Nanobody design against a LytR/AlgR family response regulator

The target is a LytR/AlgR family response regulator transcription factor from an unclassified Algoriphagus, possibly just one domain of it. The binding site spans several strands and adjoining loops, mixing aromatic and aliphatic side chains with polar and charged ones. All structures and outcomes here come from model predictions, not experiments.

Target sequence: MDNKKANTSAIHNNLFIRENGCLIKIKIDEIEFINTEDVNLKIYLKSKQYTLRNPVKDLMRKLPENQFKKVHKFYIVNLKNIETIKRTEIKINRVIIPLSRHYYNEISTSIKKQTISRNQIQ

Starting nanobody: QVQLVESGGGLVQAGGSLRLSCTASGRKFSVFSMAWFRQAPGKERDRVSAIRGADDKTWYHDSVKGRFTISRDNAKNTVYLQMNSLKPEDTAVYYCAASLNTISTSEEDMDYWGQGTQVTVSS

Co-folded model of the target and the binder:
Amino acid sequence: MDNKKANTSAIHNNLFIRENGCLIKIKIDEIEFINTEDVNLKIYLKSKQYTLRNPVKDLMRKLPENQFKKVHKFYIVNLKNIETIKRTEIKINRVIIPLSRHYYNEISTSIKKQTISRNQIQ
Amino acid sequence: QVQLVESGGGLVQAGGSLRLSCTASGRKFSVFSMAWFRQAPGKERDRVSAIRGADDKTWYHDSVKGRFTISRDNAKNTVYLQMNSLKPEDTAVYYCAASLNTISTSEEDMDYWGQGTQVTVSS
């Protein structure tokens, strides 16, 4: 569910997390992927990472719909930062992340209208 | 921009134990697949043990199974190799390596390498 108050509208590309008694601002578009294997979530940016103690569902509620997709039991990716998609893997910023066959079809559908088709002119 | 620094090598008598440490400088340590390799004089470099970044699945060369244990501490950006029941044939330079390919621990996929630490096991 989206956040309908002025805070959401004013800071829609920002996520705030608490670390060491401080609120840390994270630009949502700069998130590359999220690892969910441990009790603590790990949020990866180009040159930084953060650990979040909240459940995955709490984090996903704060993220834009259709920008972040689950691709593996333990990985959620930011579609804006994908470099390549293969049947069993996704590359983001040189990192190769596993892609389960189940999720391959879902992610392909999510990017379909941004995909150039070879037979489009027929 | 990742540097790997090994420590904990040295001289030990057969049957003894050592713990090697590999500390990573830089970022994204917890996504890396990590591996220990070793090379004895005149021999090719062999993979000793590895831990996959994607799911922490571990692997051991048959010659070290039951004697060596790989582990990682993401808070300290460190991977360990606990080596027990050491034999003279374990004598080698041990290298820590890291890969951004979270599903591979193959030597050819390693992006970063440490300088190596000598382990010598005497009779």

Numbering runs sequentially along each chain, without an antibody scheme. In the starting model, the binder's CDR1 lies against target F33, Y44 and Q49, and its CDR2 sits near target E37 and P98. CDR3 runs along target R94 to P98, where binder L100 and T102 form backbone hydrogen bonds with target I96. Every edit is to the binder, and each trial is compared with the parent sequence, the best design so far.

Following R27I+F29I+L100F in trial 1, the complex shows greatly impaired predicted binding. In CDR1, binder R27 and F29 only graze target S47 and Q49, while L100 in CDR3 rests against target R94 and V95. The variant cannot be placed reliably, so its contacts are unknown and no single edit can be blamed.

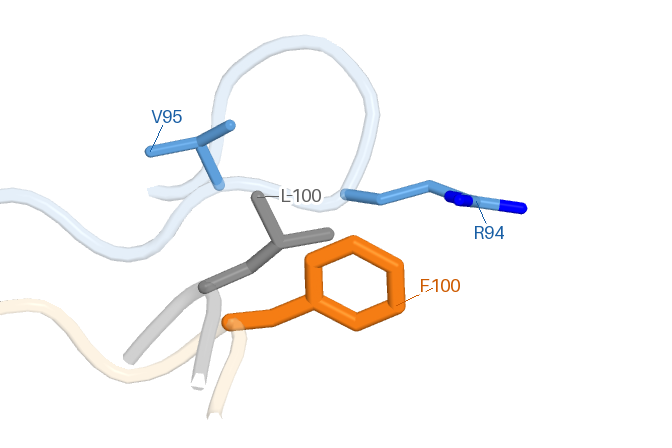
L100F beside target R94 and V95, with the old side chain gray, the new one orange and target residues blue. Only one of the repeated predictions is pictured each time, with dashes for its possible hydrogen bonds; the discussion ignores those that don't recur across predictions.

Trial 2 makes V31F+L100V, and the predicted hold on the target is much looser. Binder V31 normally nestles against target F33 and Y44. A phenyl ring may crowd that spot, and valine at 100 may fall short of target R94 and V95, but no dependable pose emerges to test either idea.

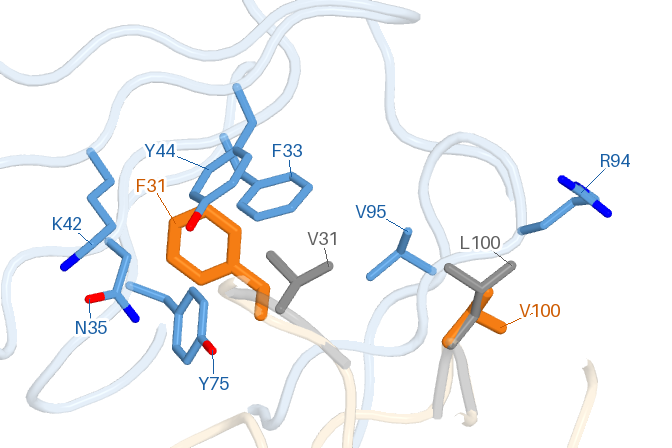
V31F+L100V laid onto the earlier design's pose, near target F33, Y44, R94 and V95.

Predicted affinity after K28T, trial 3, stands about level with that of the parent sequence. Binder K28 in CDR1 makes a backbone hydrogen bond to target Q49, whereas threonine simply leans on that residue. The lysine's charge appears to add little, and the edit is not kept.

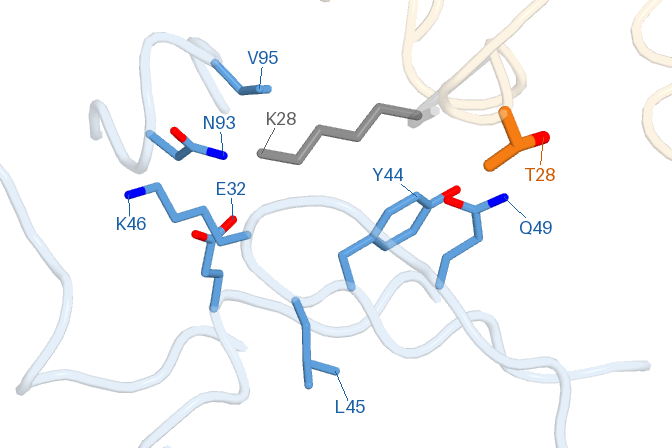
K28T with target E32, Y44, L45, K46 and Q49.

Following L100A+T102P+I103V in trial 4, modelled binding is severely impaired. All three sit in the CDR3 stretch along the target strand, with binder I103 covering target I96 and P98. Two side chains shrink, and proline has no backbone NH to donate, which could disturb the pairing with target I96. The model settles on no clear arrangement.

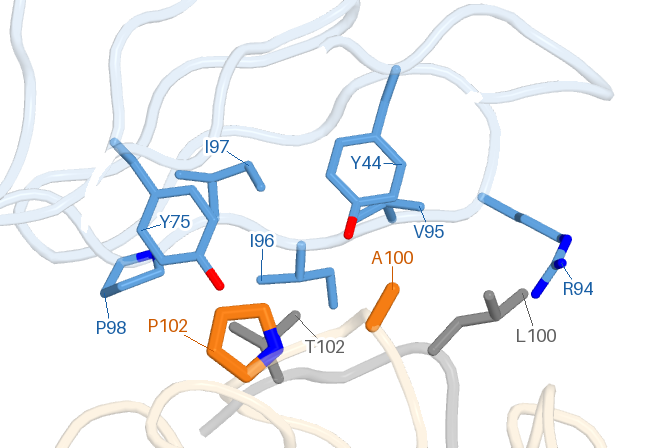
T102P and L100A along target R94 to P98.

Trial 5 makes F29W+V31F+L100V, and the computed hold is looser. This repeats the edits of trial 2 and enlarges binder F29, which only brushes target Q49. The drop is smaller this time, but with both poses uncertain, contacts cannot explain the difference.

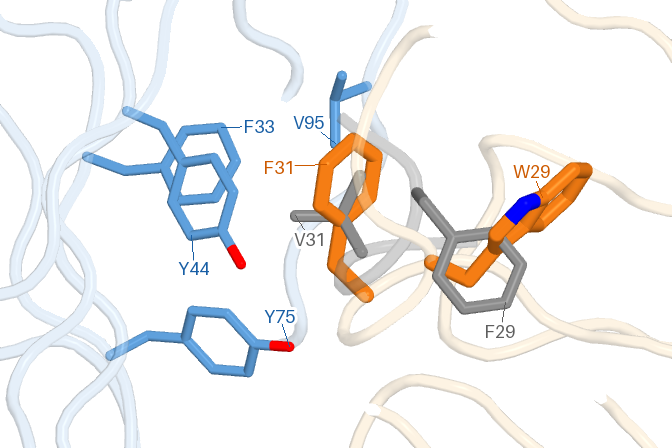
V31F and F29W near target F33, Y44, Y75 and V95.

Expected affinity after V31I+L100F+Y112R, trial 6, falls far below that of the parent sequence. Both hydrophobic contact residues grow, and binder Y112, a CDR3 residue at the fringe of target R94, becomes positive. Crowding and charge repulsion are both plausible, though the variant gives no trustworthy pose.

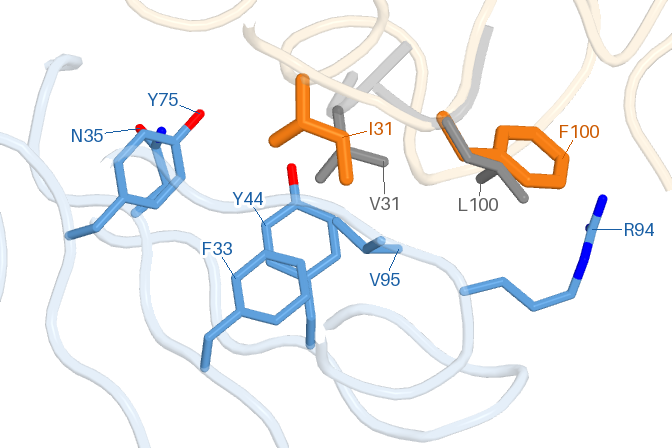
L100F and V31I near target F33, Y44, R94 and V95.

Following I103S in trial 7, the complex shows impaired predicted binding. A small hydroxyl side chain replaces the isoleucine lying over target I96 and P98, and the binder's placement becomes uncertain. In this parent sequence, that nonpolar contact may help to steady CDR3.

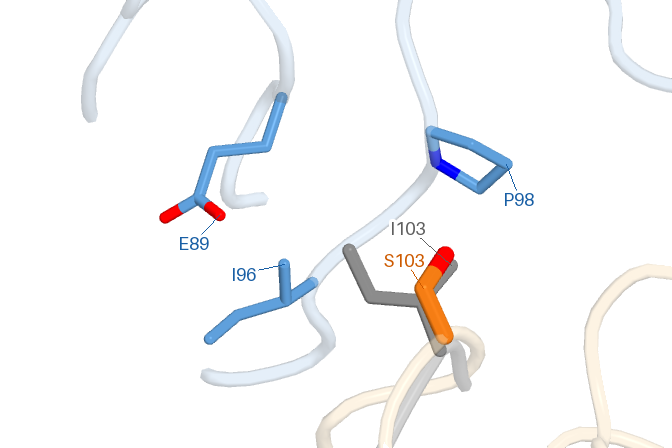
I103S beside target E89, I96 and P98.

Trial 8 makes F29I+D55G+L100V, and the modelled hold is far looser. Binder F29 and the CDR2 residue D55 have only marginal contacts, with target Q49 and E37 respectively. Shortening L100 against target R94 and V95 is therefore a suspect, but the edits are not separated and no firm pose results.

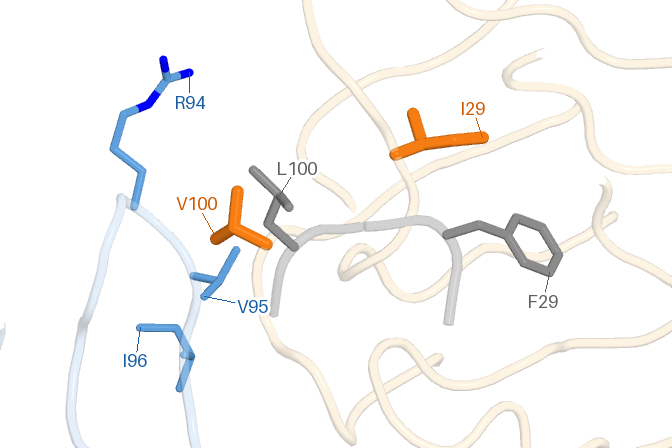
L100V and F29I, with target R94, V95 and I96.

Predicted affinity after F29V+D55R+N101Q, trial 9, stands well below that of the parent sequence. Arginine at 55 might be expected to suit the nearby target E37. However, the variant also shrinks binder F29 and lengthens N101, the CDR3 residue resting on target I96, and it cannot be positioned with confidence.

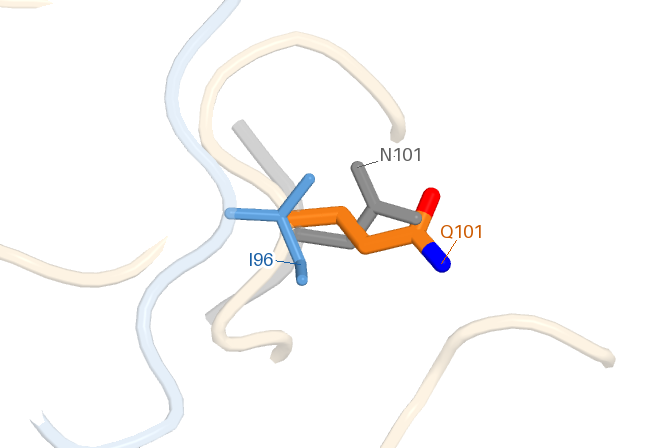
N101Q next to target I96.

Following N101S alone in trial 10, computed binding is heavily impaired, and the pose is again unresolved. Binder N101 touches target I96 and lies between the two residues that hydrogen bond to its backbone. Asparagine may help to shape this stretch in a way that serine cannot.

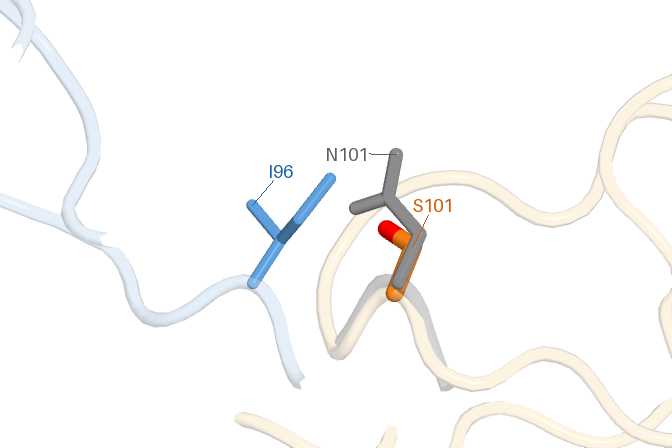
N101S laid onto the earlier design's pose, next to target I96.

Trial 11 makes V31N, and the predicted hold is much looser. A polar amide replaces the valine against target F33 and Y44, leaving no reliable pose. These aromatic rings probably favor a nonpolar neighbor, since burying an amide without hydrogen bond partners is costly.

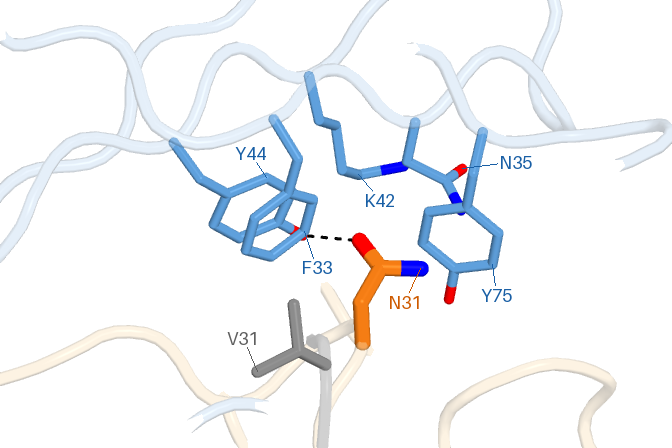
V31N among target F33, N35, K42, Y44 and Y75.

Predicted affinity after K28R+A54Q+D56G, trial 12, stands above that of the parent sequence. Binder R28 trades the backbone hydrogen bond to target Q49 for a salt bridge with target E32 and a hydrogen bond to the backbone of target L45, a double role that suits its guanidinium group. In CDR2, Q54 keeps the alanine's contact with target P98 and adds Y75. G56 has no steady contact, but removes a negative charge close to target E37.

Elsewhere, binder S30 gains a hydrogen bond to target Q49, V31 reaches target V95, and D55 meets target F74. Any of the three edits could contribute, and all are carried forward as the new parent sequence.

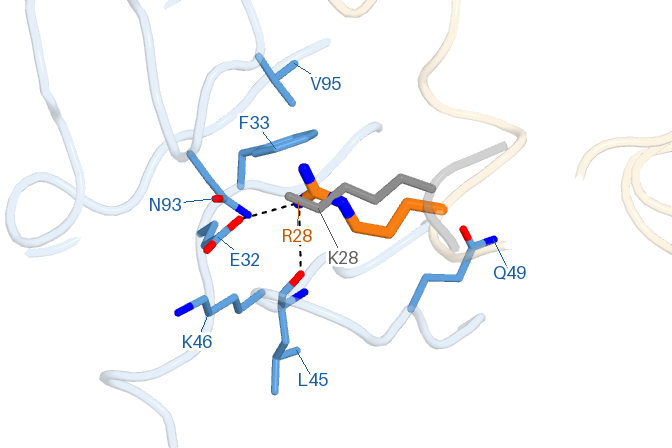
K28R with target E32, F33, L45, K46 and Q49.

Following Q54L+L100F in trial 13, the complex shows impaired modelled binding. Binder L54 adds target H72 and F74 to the glutamine's contacts, and F100 keeps those of the leucine, including the backbone bond to target I96. Binder R28 gains target F33, while D55 loses target F74. The contacts do not readily explain the decline, and touching more residues is evidently not enough.

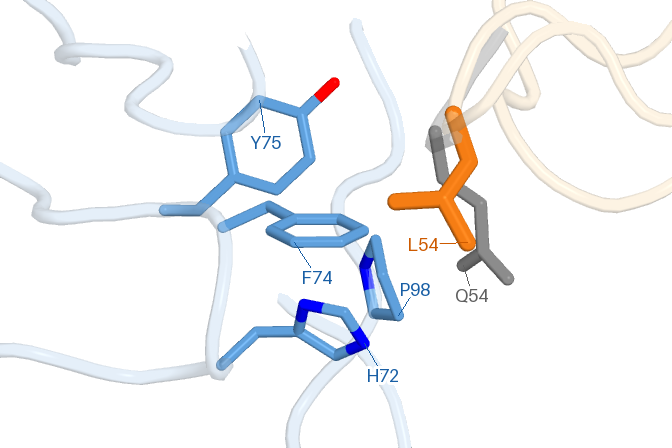
Q54L against target H72, F74, Y75 and P98.

Trial 14 makes M34L+S106E, and the predicted hold is tighter. Neither binder position, 34 in CDR1 or 106 in CDR3, touches the target steadily before or after, so contacts offer no explanation. An indirect effect on loop shape or overall charge is possible. Both edits join the parent sequence.

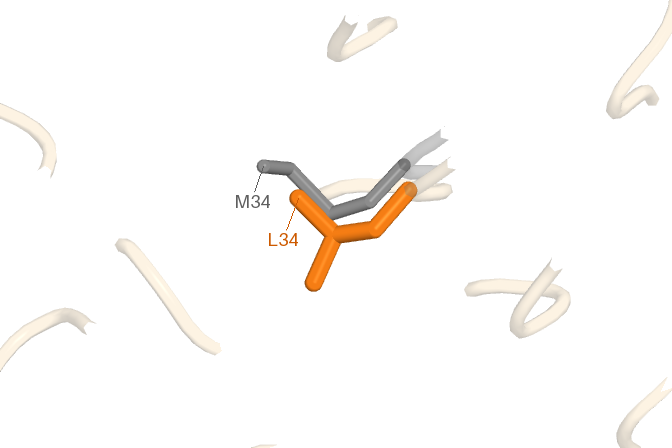
M34L, with no target residue close enough to be drawn.

Computed affinity after I103S, trial 15, stands above that of the parent sequence. Serine gives up the contact with target I96 and only skims P98. Meanwhile, binder Q54 leaves target P98 and gains a backbone hydrogen bond to target N35, D55 meets target E37, and T102 settles against target Y75.

The same edit lowers predicted binding in trial 7. With the intervening edits in place, the binder may depend less on the isoleucine, leaving its loops free to reseat around a smaller residue. I103S is kept.

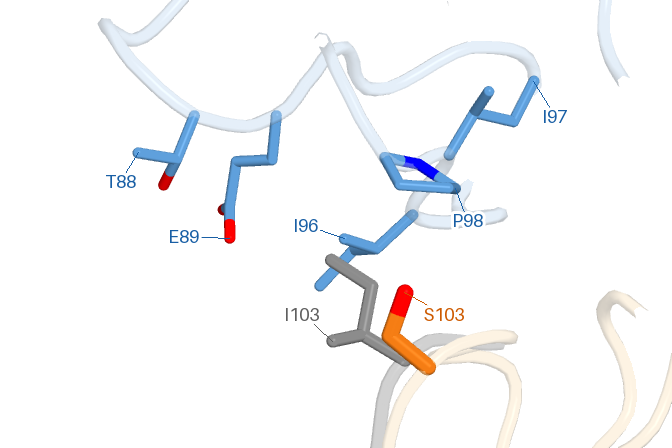
I103S near target E89, I96, I97 and P98.

Following V31L+Q54F+T102V in trial 16, predicted binding is sharply impaired. Leucine adds bulk where binder V31 meets target F33, Y44 and V95, and phenylalanine replaces the polar Q54 beside target N35 and Y75. Valine lacks the T102 hydroxyl that likely bonds to the backbone of target I96. Without a credible pose these remain candidate causes, and the parent sequence stays.

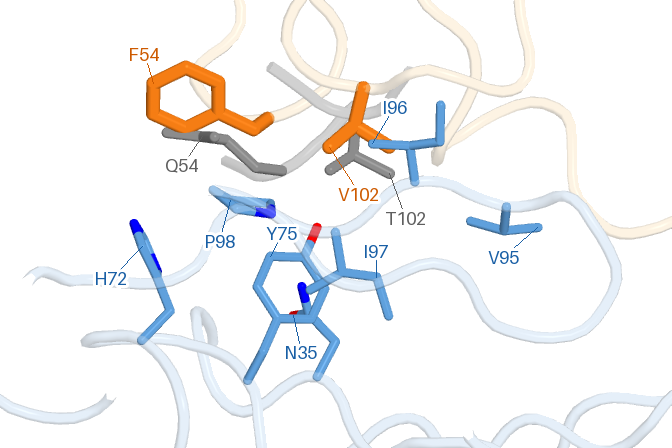
Q54F and T102V near target N35, H72, Y75, I96 and P98.

The best design overall is that of trial 15, carrying K28R+M34L+A54Q+D56G+I103S+S106E. It is predicted to bind far better than the starting nanobody, with moderate confidence in the modelled interface.

Final sequence: QVQLVESGGGLVQAGGSLRLSCTASGRRFSVFSLAWFRQAPGKERDRVSAIRGQDGKTWYHDSVKGRFTISRDNAKNTVYLQMNSLKPEDTAVYYCAASLNTSSTEEEDMDYWGQGTQVTVSS

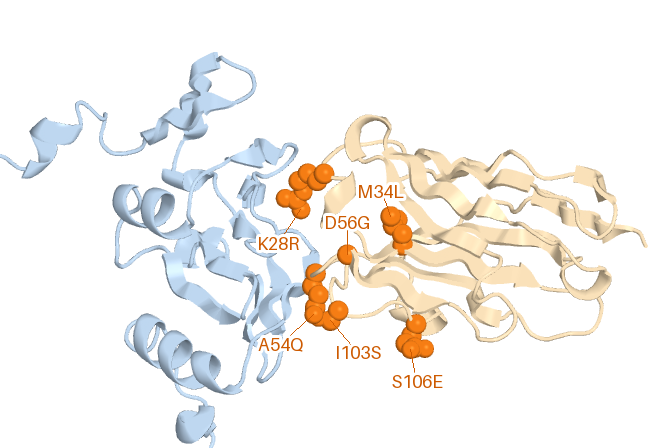
The whole final complex, with the target pale blue, the binder pale orange and side chains that differ from the start as orange spheres.

The predictions favor a CDR3 that pairs with the backbone of target I96 through binder L100 and T102, with N101 between them and Y112 hydrogen bonded to target R94. Every variant altering 100, 101 or 102 fares worse, although only N101S is tested alone. In CDR1, they favor a compact, nonpolar V31 against target F33, Y44 and V95, and the S30 hydroxyl bonded to target Y44 and Q49. Asparagine at 31 is disfavored, and larger residues there appear only in poorer combinations.

Around these anchors, the predictions favor binder R28 reaching target E32, Q54 beside target Y75, and the removal of the acid at 56 near target E37, all supported as a set. L34 and E106 likewise help as a pair, and serine at 103 helps only in the later background. What they suggest avoiding is disturbing the CDR3 strand pairing, or adding hydrophobic bulk at 31, 54 or 100 simply to enlarge the contact.